A helical minibinder against bacterial ribosomal protein uS4

The surface that this binder covered on uS4, a protein of the bacterial small ribosomal subunit, was built from helices and loops. It combined a positively charged, arginine-rich region with nonpolar patches of leucine, isoleucine and proline.

The target sequence was: MYGLLEKQFRGYFEKADQKKGITGTNLLLYLERRLDNMIYRLGFANSRNEARQLIRHNHFSVNGKKVNIPSYLVNVGDVIEIAEASRGNNKIVEAMETVARRGIPQWLELEQENFRGKVKMFPAREELTMPIQEQLVVELYSK

The starting binder, 93 residues long, was: QDLAELEAALRAAVDADDEDAFIDALQEQMDDTYDDIDELQAQLREAAKAGDKKGAKETLKKLRIRIKKLKNQLKIAERLLKEMHELRRRRHQ

This is the structural model for those sequences.
């Protein structure tokens, strides 16, 4: 997995950004890759701020290892899980009950019954800078 | 939060050559904007399901304002990030 997939992934997003550190073109992807954002996107927290607090209290693991750093950068293929002892946590349960209202982005996979999510791919820049579902509005007005 | 406050915080991080402070300041302000966008998108989906054209139109106006704010935040951040990297390059010469 690390060999081919990681190389393709790095090549896809980092060809313009060959230096370590943050670049202008990687800035959006860097922010999206943070664990606190992923916990929020997967529906395990109702806000990114709440996600940071839950992460710092060791409620989650990445690839089987607990991670309590909100700025931890996930990679394609990473599996994010709610710790077994935390699956009854009121804030997490409440978030999971309401995630259907927001929906899950296409680049993530949620296995809610198994209390885990997976990073399928990274989103394109325009998916992050133009998040309007205008097609729904157009269809509504054209009916 | 005000775009001027964001720029001041990011510029302070640039002056201190502190990339972590830069990212933290940016994320703090963008989190609020993204949270607003996510809520407005949910409201838009609800209005569309209900056939509420008036509600959808009002929600879309609010959503466009927040997306413009997000784009302005990113424009400021990208400009100042380039300045930070240029200052780092000059220090290595």
């Amino acid at each position: 997995m690390y060999g081919l997939l990681e190389k393709q992934f790095r090549g896809y997003f980092e060809k313009a950004d060959q230096k370590k550190g943050i670049t202008g073109t990687n800035l959006l992807l860097y922010l999206e890759r943070r664990l606190d954002n992923m916990i929020y996107r997967l529906g395990f927290a109702n806000s990114r701020n709440e996600a940071r607090q839950l992460i710092r209290h060791n409620h989650f693991s990445v690839n089987g290892k607990k991670v309590n750093i909100p700025s931890y950068l996930v990679n394609v293929g990473d599996v994010i899980e709610i710790a077994e002892a935390s699956r009854g946590n009121n804030k997490i349960v409440e978030a999971m009950e309401t995630v259907a209202r927001r929906g899950i982005p296409q680049w993530l996979e949620l296995e809610q019954e198994n209390f885990r999510g997976k990073v399928k791919m990274f989103p394109a820049r325009e998916e992050l800078t133009m998040p309007i579902q205008e097609q729904l509005v157009v269809e509504l007005y054209s009916k | 939060q005000d775009l001027a406050e964001l720029e001041a915080a990011l510029r302070a991080a640039v002056d201190a050559d502190d990339e972590d402070a830069f990212i933290d300041a940016l994320q703090e302000q963008m989190d609020d904007t993204y949270d607003d966008i996510d809520e407005l998108q949910a409201q838009l989906r609800e209005a569309a399901k209900a056939g509420d054209k008036k509600g959808a139109k009002e929600t879309l106006k609010k959503l466009r304002i927040r997306i413009k704010k997000l784009k302005n935040q990113l424009k400021i951040a990208e400009r100042l990030l380039k300045e930070m990297h240029e200052l780092r390059r000059r220090r290595h010469q």

Binder helix 2 presented acidic side chains to target R41, R48, R52 and R101. Helix 3 laid mostly nonpolar side chains against target T23, L28, P131, I132, V137 and L140. All structures and binding outcomes here came from prediction, and none was measured. Each trial made substitutions in the best binder so far, called the parent, and was compared with it.

In the first trial, it would seem that D38R with Q43M left predicted affinity lower. Binder D38, on helix 2, had formed a hydrogen bond to target Y40 and a salt bridge to R41, while binder Q43 had only grazed target R101. Neither new residue found a lasting partner, and the binder shifted on the target. Placing a positive charge beside an arginine was the likelier cause, although the substitutions were not tested apart. The parent was retained.

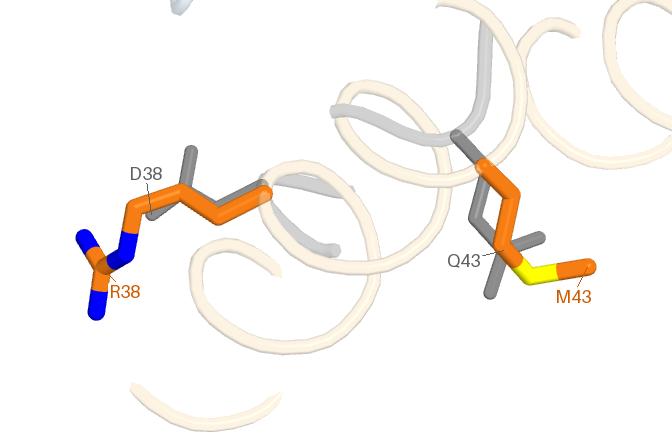
Binder D38R and Q43M, with the old binder laid onto the new pose, old side chains gray and new ones orange; target residues, blue in close-ups, are here too distant to be drawn. Dashes in these pictures mark polar contacts in a single prediction; the description keeps to bonds found in a majority of the models.

With A42V and L87R, predicted binding improved. On helix 2, alanine had touched target R101, and the larger valine reached R102 as well. Binder position 87 made no steady contact before or after. The nonpolar stem of an arginine is a usable packing surface, so valine offered a plausible explanation, though an indirect effect of L87R could not be excluded. Both were carried forward.

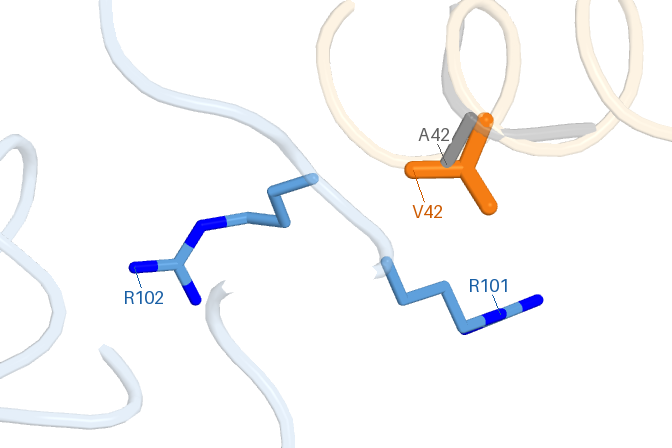
Binder A42V with target R101 and R102.

When the binder carried Y34M and A48V, its computed affinity rose. Tyrosine 34 had rested on target L28, whereas the flexible methionine lay against target R48. Farther along helix 2, valine turned a marginal contact with target L136 into proper packing. Either change could have improved the fit, and both entered the parent.

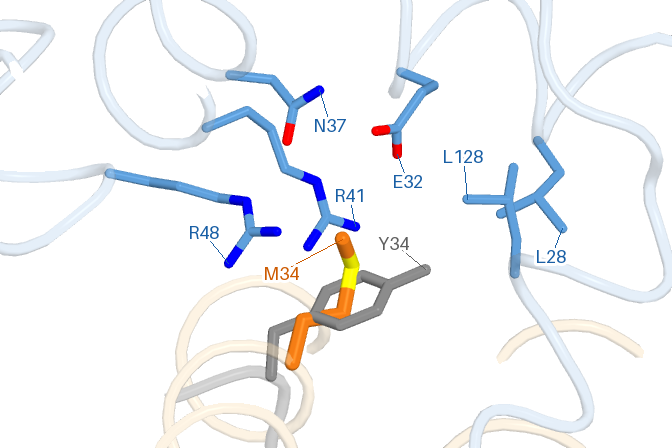
Binder Y34M among target L28, E32, N37, R41, R48 and L128.

In the presence of D38P, modelled binding appeared greatly diminished. The parent's aspartate had hydrogen-bonded to target Y40 and paired with both R41 and R48. The variant could not be placed on the target with confidence, so its contacts were unknown. Proline removes the carboxylate and also disrupts a helix, and both effects probably mattered. It was discarded.

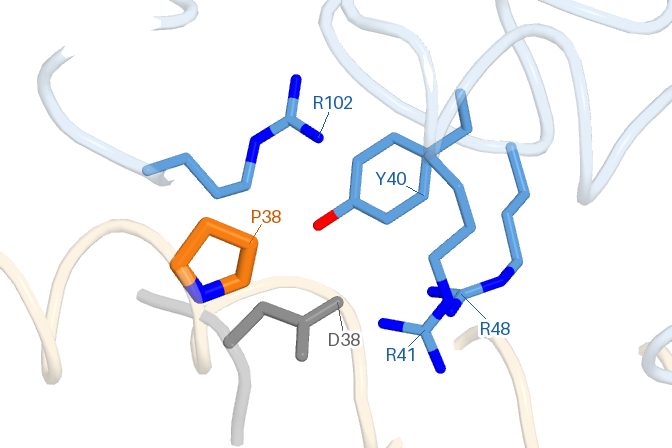
Binder D38P, laid onto the parent's pose, with target Y40, R41, R48 and R102.

Predicted binding with E39R held. Binder E39 had formed a salt bridge with target R101, and the arginine made no steady contact. That bridge seemed dispensable, perhaps because binder E46 also paired with the same arginine. The parent kept its glutamate.

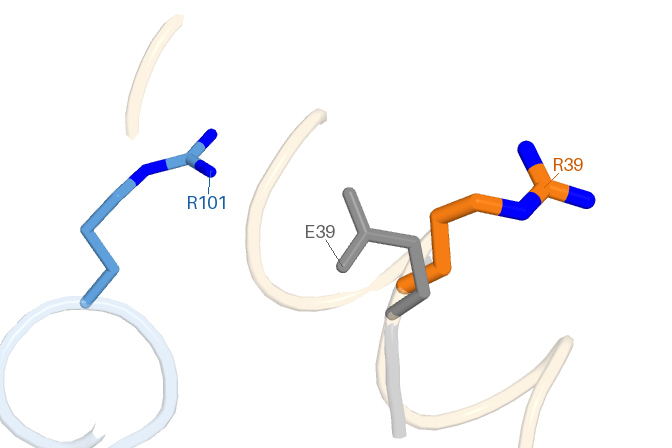
Binder E39R beside target R101.

It would seem that D38E with L60M left computed affinity much lower. The longer glutamate kept target Y40 and R41 but lost R48. On helix 3, leucine had nestled against target I132 and V137, while methionine only brushed target L140. The hydrogen bond from binder Q41 to the backbone of target P131 also disappeared. Since polar and nonpolar sites had both changed, neither substitution could be blamed alone, and neither was kept.

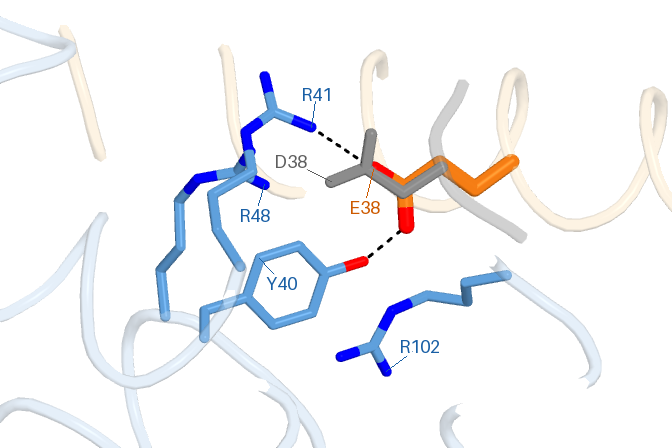
Binder D38E with target Y40, R41, R48 and R102.

With L81F, modelled binding held steady. The leucine on helix 3 had contacted target I22 and T23, and phenylalanine kept I22 while exchanging T23 for L27. The larger ring apparently traded one contact for a comparable one, and the parent stayed as it was.

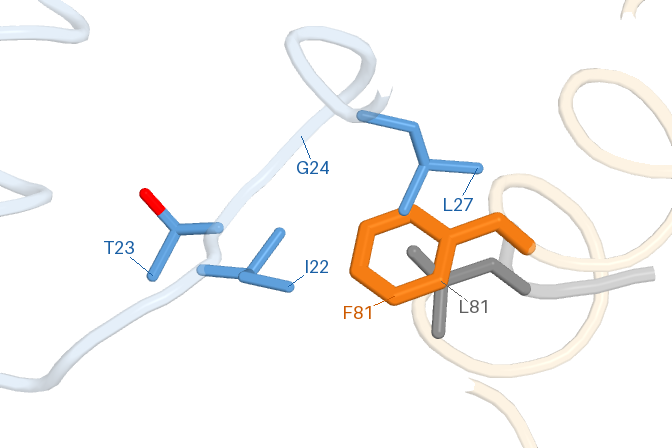
Binder L81F near target I22, T23, G24 and L27.

Once the binder carried Q27A, its predicted affinity rose sharply. The helix 2 glutamine had hydrogen-bonded to target R34 and D36, whereas alanine simply rested against R34. Elsewhere, binder D24 gained a salt bridge to target R34, and binder E78 lost its bridge to target R125 but bonded to the backbone of target G24. The smaller side chain may have let the helices settle more favorably, outweighing the lost hydrogen bonds. This variant became the parent.

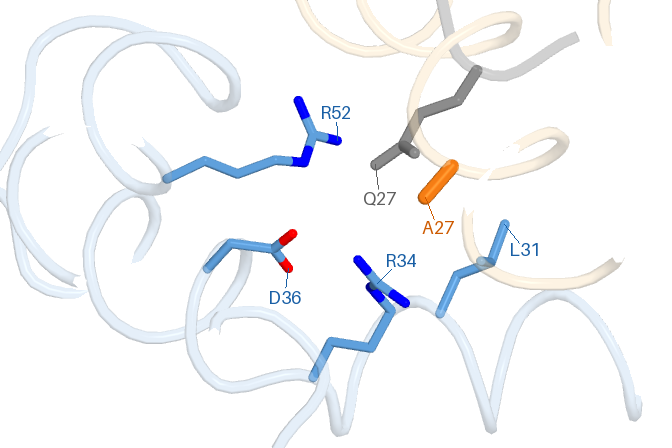
Binder Q27A with target L31, R34, D36 and R52.

In the presence of L70Q, computed binding appeared enhanced. Leucine, on helix 3, had scarcely reached target L28 and L128, while glutamine packed against L28. Binder E78 and H85 also gained contact with target I22, although binder M30 lost target L31. The glutamine formed no hydrogen bond to the target, so the benefit may have come from a small adjustment of the helix. L70Q was carried forward.

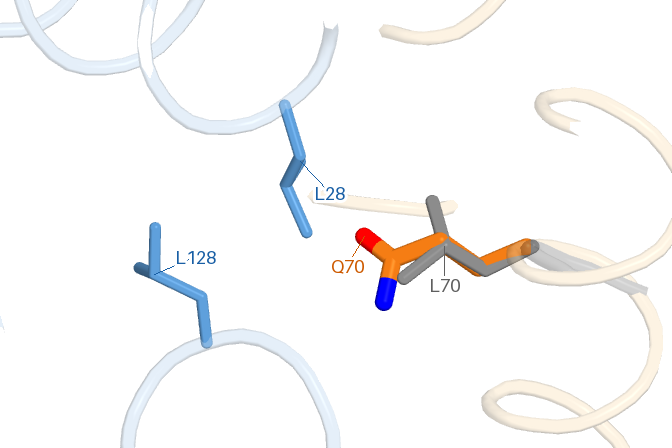
Binder L70Q with target L28 and L128.

Predicted binding with A77F worsened greatly. Alanine and phenylalanine alike only skimmed target L27, so the ring added no real packing at this helix 3 position. Binder H85 moved from target I22 to F13. Crowding was a possible cause, but the contacts did not explain so large a loss. The parent was retained.

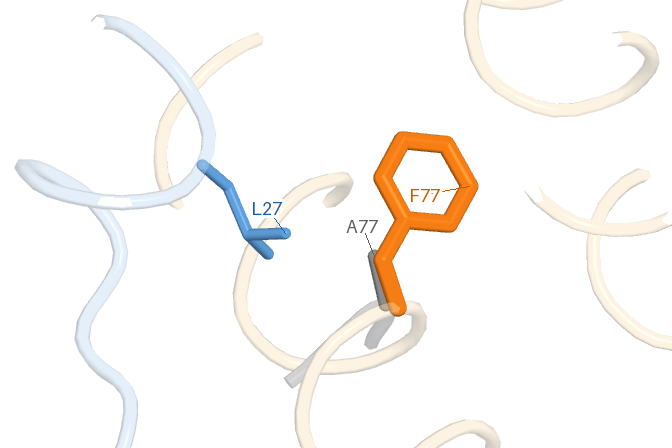
Binder A77F beside target L27.

It would seem that K53M left modelled affinity where it was. Methionine preserved the lysine's packing against target L140 but lost its hydrogen bond to the backbone of target S142. That bond, near the end of the target chain, probably contributed little. The substitution was not adopted.

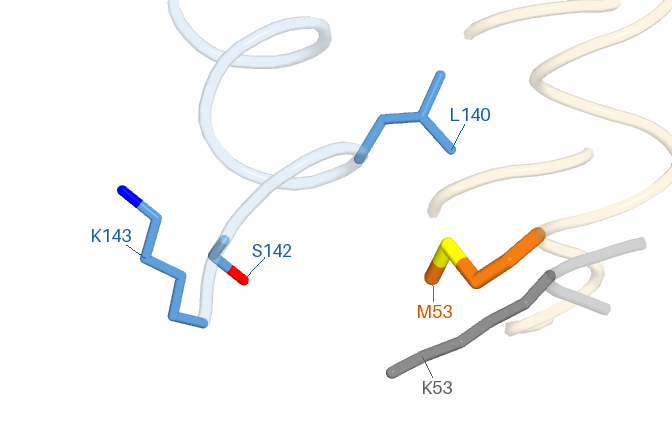
Binder K53M with target L140, S142 and K143.

With A77L, predicted binding weakened severely. Leucine, like alanine, made only glancing contact with target L27, while binder D24 and A27 lost their hold on target R34. An aromatic and an aliphatic replacement had now fared alike, suggesting that position 77 had little room for bulk. Alanine stayed.

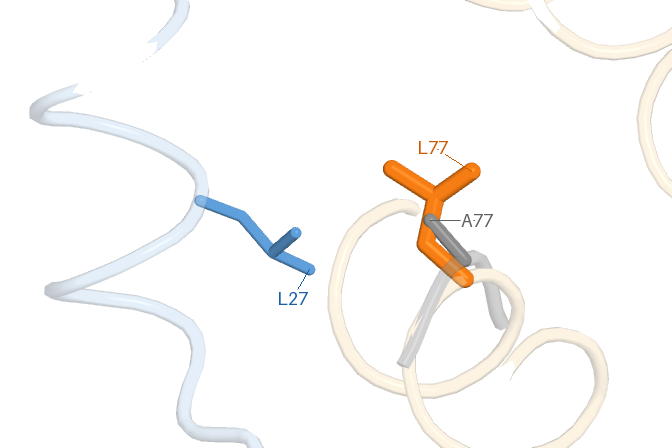
Binder A77L beside target L27.

When the binder carried Q70A, its computed affinity held steady. Alanine touched target M130 in place of L28, and binder K71 gained a hydrogen bond to the backbone of target T129. Because alanine served about as well as glutamine, the earlier gain may have owed more to removing leucine than to any specific glutamine contact. The parent kept Q70.

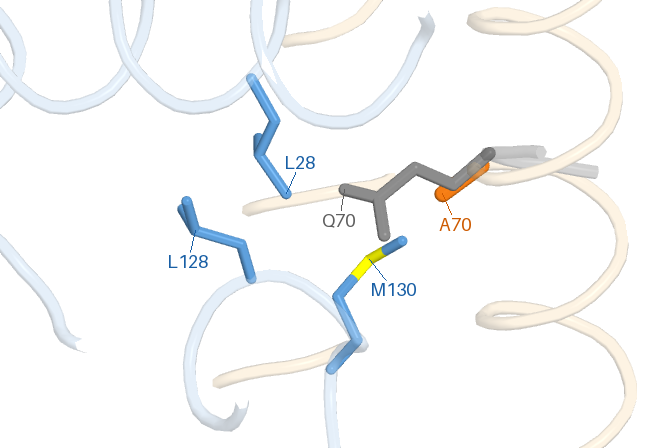
Binder Q70A with target L28, L128 and M130.

In the presence of K82R, modelled binding appeared unaffected. Lysine, on helix 3, had leaned on target I22, and arginine kept that contact while adding hydrogen bonds to the backbone of target K19 and I22. Surface hydrogen bonds compete with water, which may be why they brought no clear gain. The parent was unchanged.

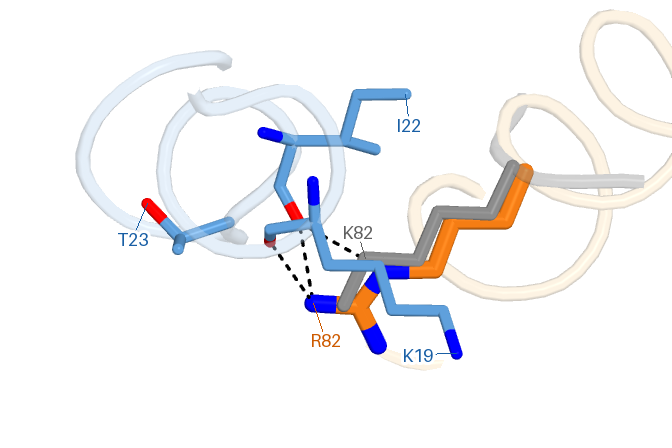
Binder K82R near target K19, I22 and T23.

Predicted binding with A27V and H85F worsened. Histidine had touched target I22, and phenylalanine extended this to target L5, E6, F9 and F13. Valine, however, only grazed target R34, where alanine had packed, and the salt bridge from binder D24 to that arginine was lost. The branched valine may have fitted this helical site poorly, but its effect was not isolated. Despite the broader contact at position 85, the pair was dropped.

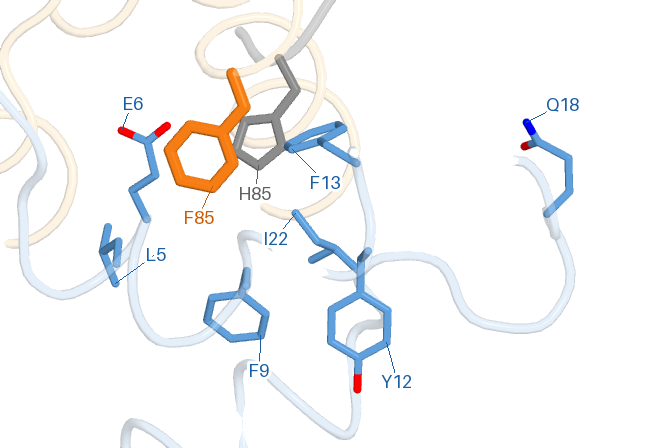
Binder H85F among target residues including L5, E6, F9, F13 and I22.

It would seem that A27Q with Q41K left predicted affinity about where it was. The restored glutamine kept contact with target R34 and hydrogen-bonded to target N37, rather than to its original partners. Lysine 41 lost the glutamine's hydrogen bond to the backbone of target P131. The contacts did not explain why reversing Q27A cost so little, though the accompanying substitution or the changed parent might have mattered. Neither substitution was kept.

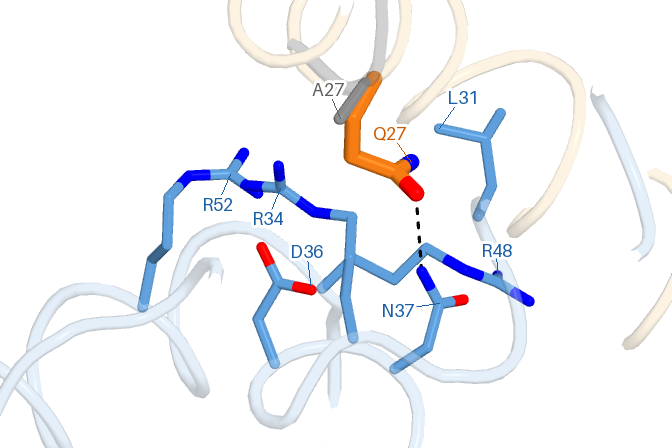
Binder A27Q with target L31, R34, D36, N37, R48 and R52.

With A27F and N72K, computed binding held steady. Where alanine had met target R34, phenylalanine also spread over target L31, D36, N37 and R48. Binder position 72 had no steady target contact in either form. Position 27 could thus accommodate a large residue, at least in this pairing, but the wider contact brought no net benefit and the parent stood.

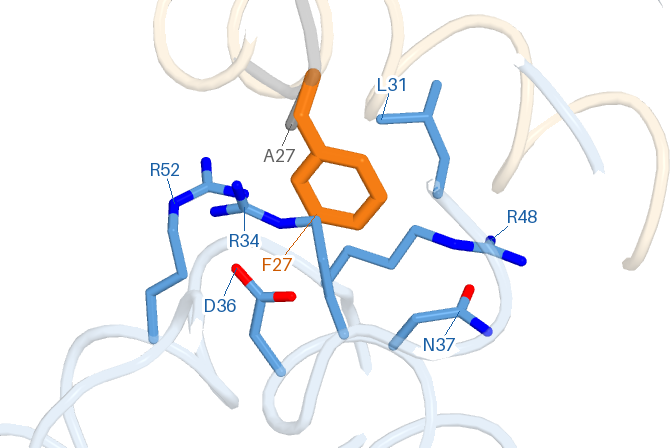
Binder A27F with target L31, R34, D36, N37, R48 and R52.

The best design was therefore the one reached in the ninth trial, carrying Q27A, Y34M, A42V, A48V, L70Q and L87R. It was predicted to bind far better than the start, with a confidently modelled interface.

Its sequence was: QDLAELEAALRAAVDADDEDAFIDALAEQMDDTMDDIDELQVQLREAVKAGDKKGAKETLKKLRIRIKKQKNQLKIAERLLKEMHERRRRRHQ

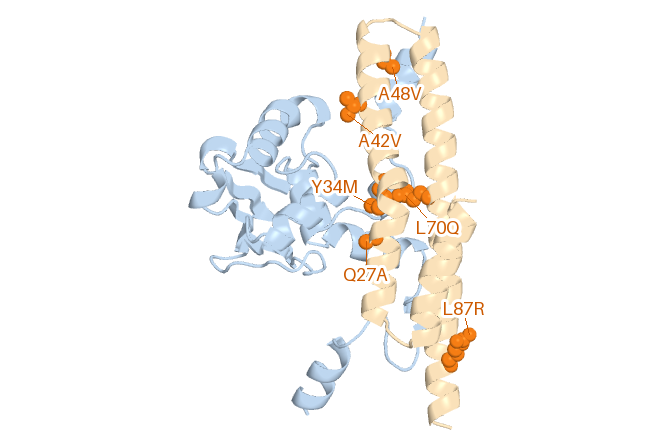
The final complex, with the target pale blue, the binder pale orange and the side chains that differ from the start as orange spheres.

Overall, the predictions favored an acidic helix 2 facing the target's arginines. Binder D38 engaged target Y40, R41 and R48, with further salt bridges from binder D24, D31, D35 and E46. They also favored moderate nonpolar residues on that helix, namely M34, V42 and V48, although each arrived as part of a pair. Alanine at 27 gave the clearest single gain, yet small size there was not a strict requirement.

On helix 3, the favored design set L60, L63 and I67 against the target patch around I132, and L74 and L81 against target L28 and I22 respectively. Binder position 70 did better with glutamine or alanine than with leucine, and position 77 did best as alanine. The predictions argued against proline at 38 and bulk at 77. Less certainly, because they were tested in pairs, they argued against arginine or glutamate at 38, methionine at 60, and valine at 27 together with phenylalanine at 85.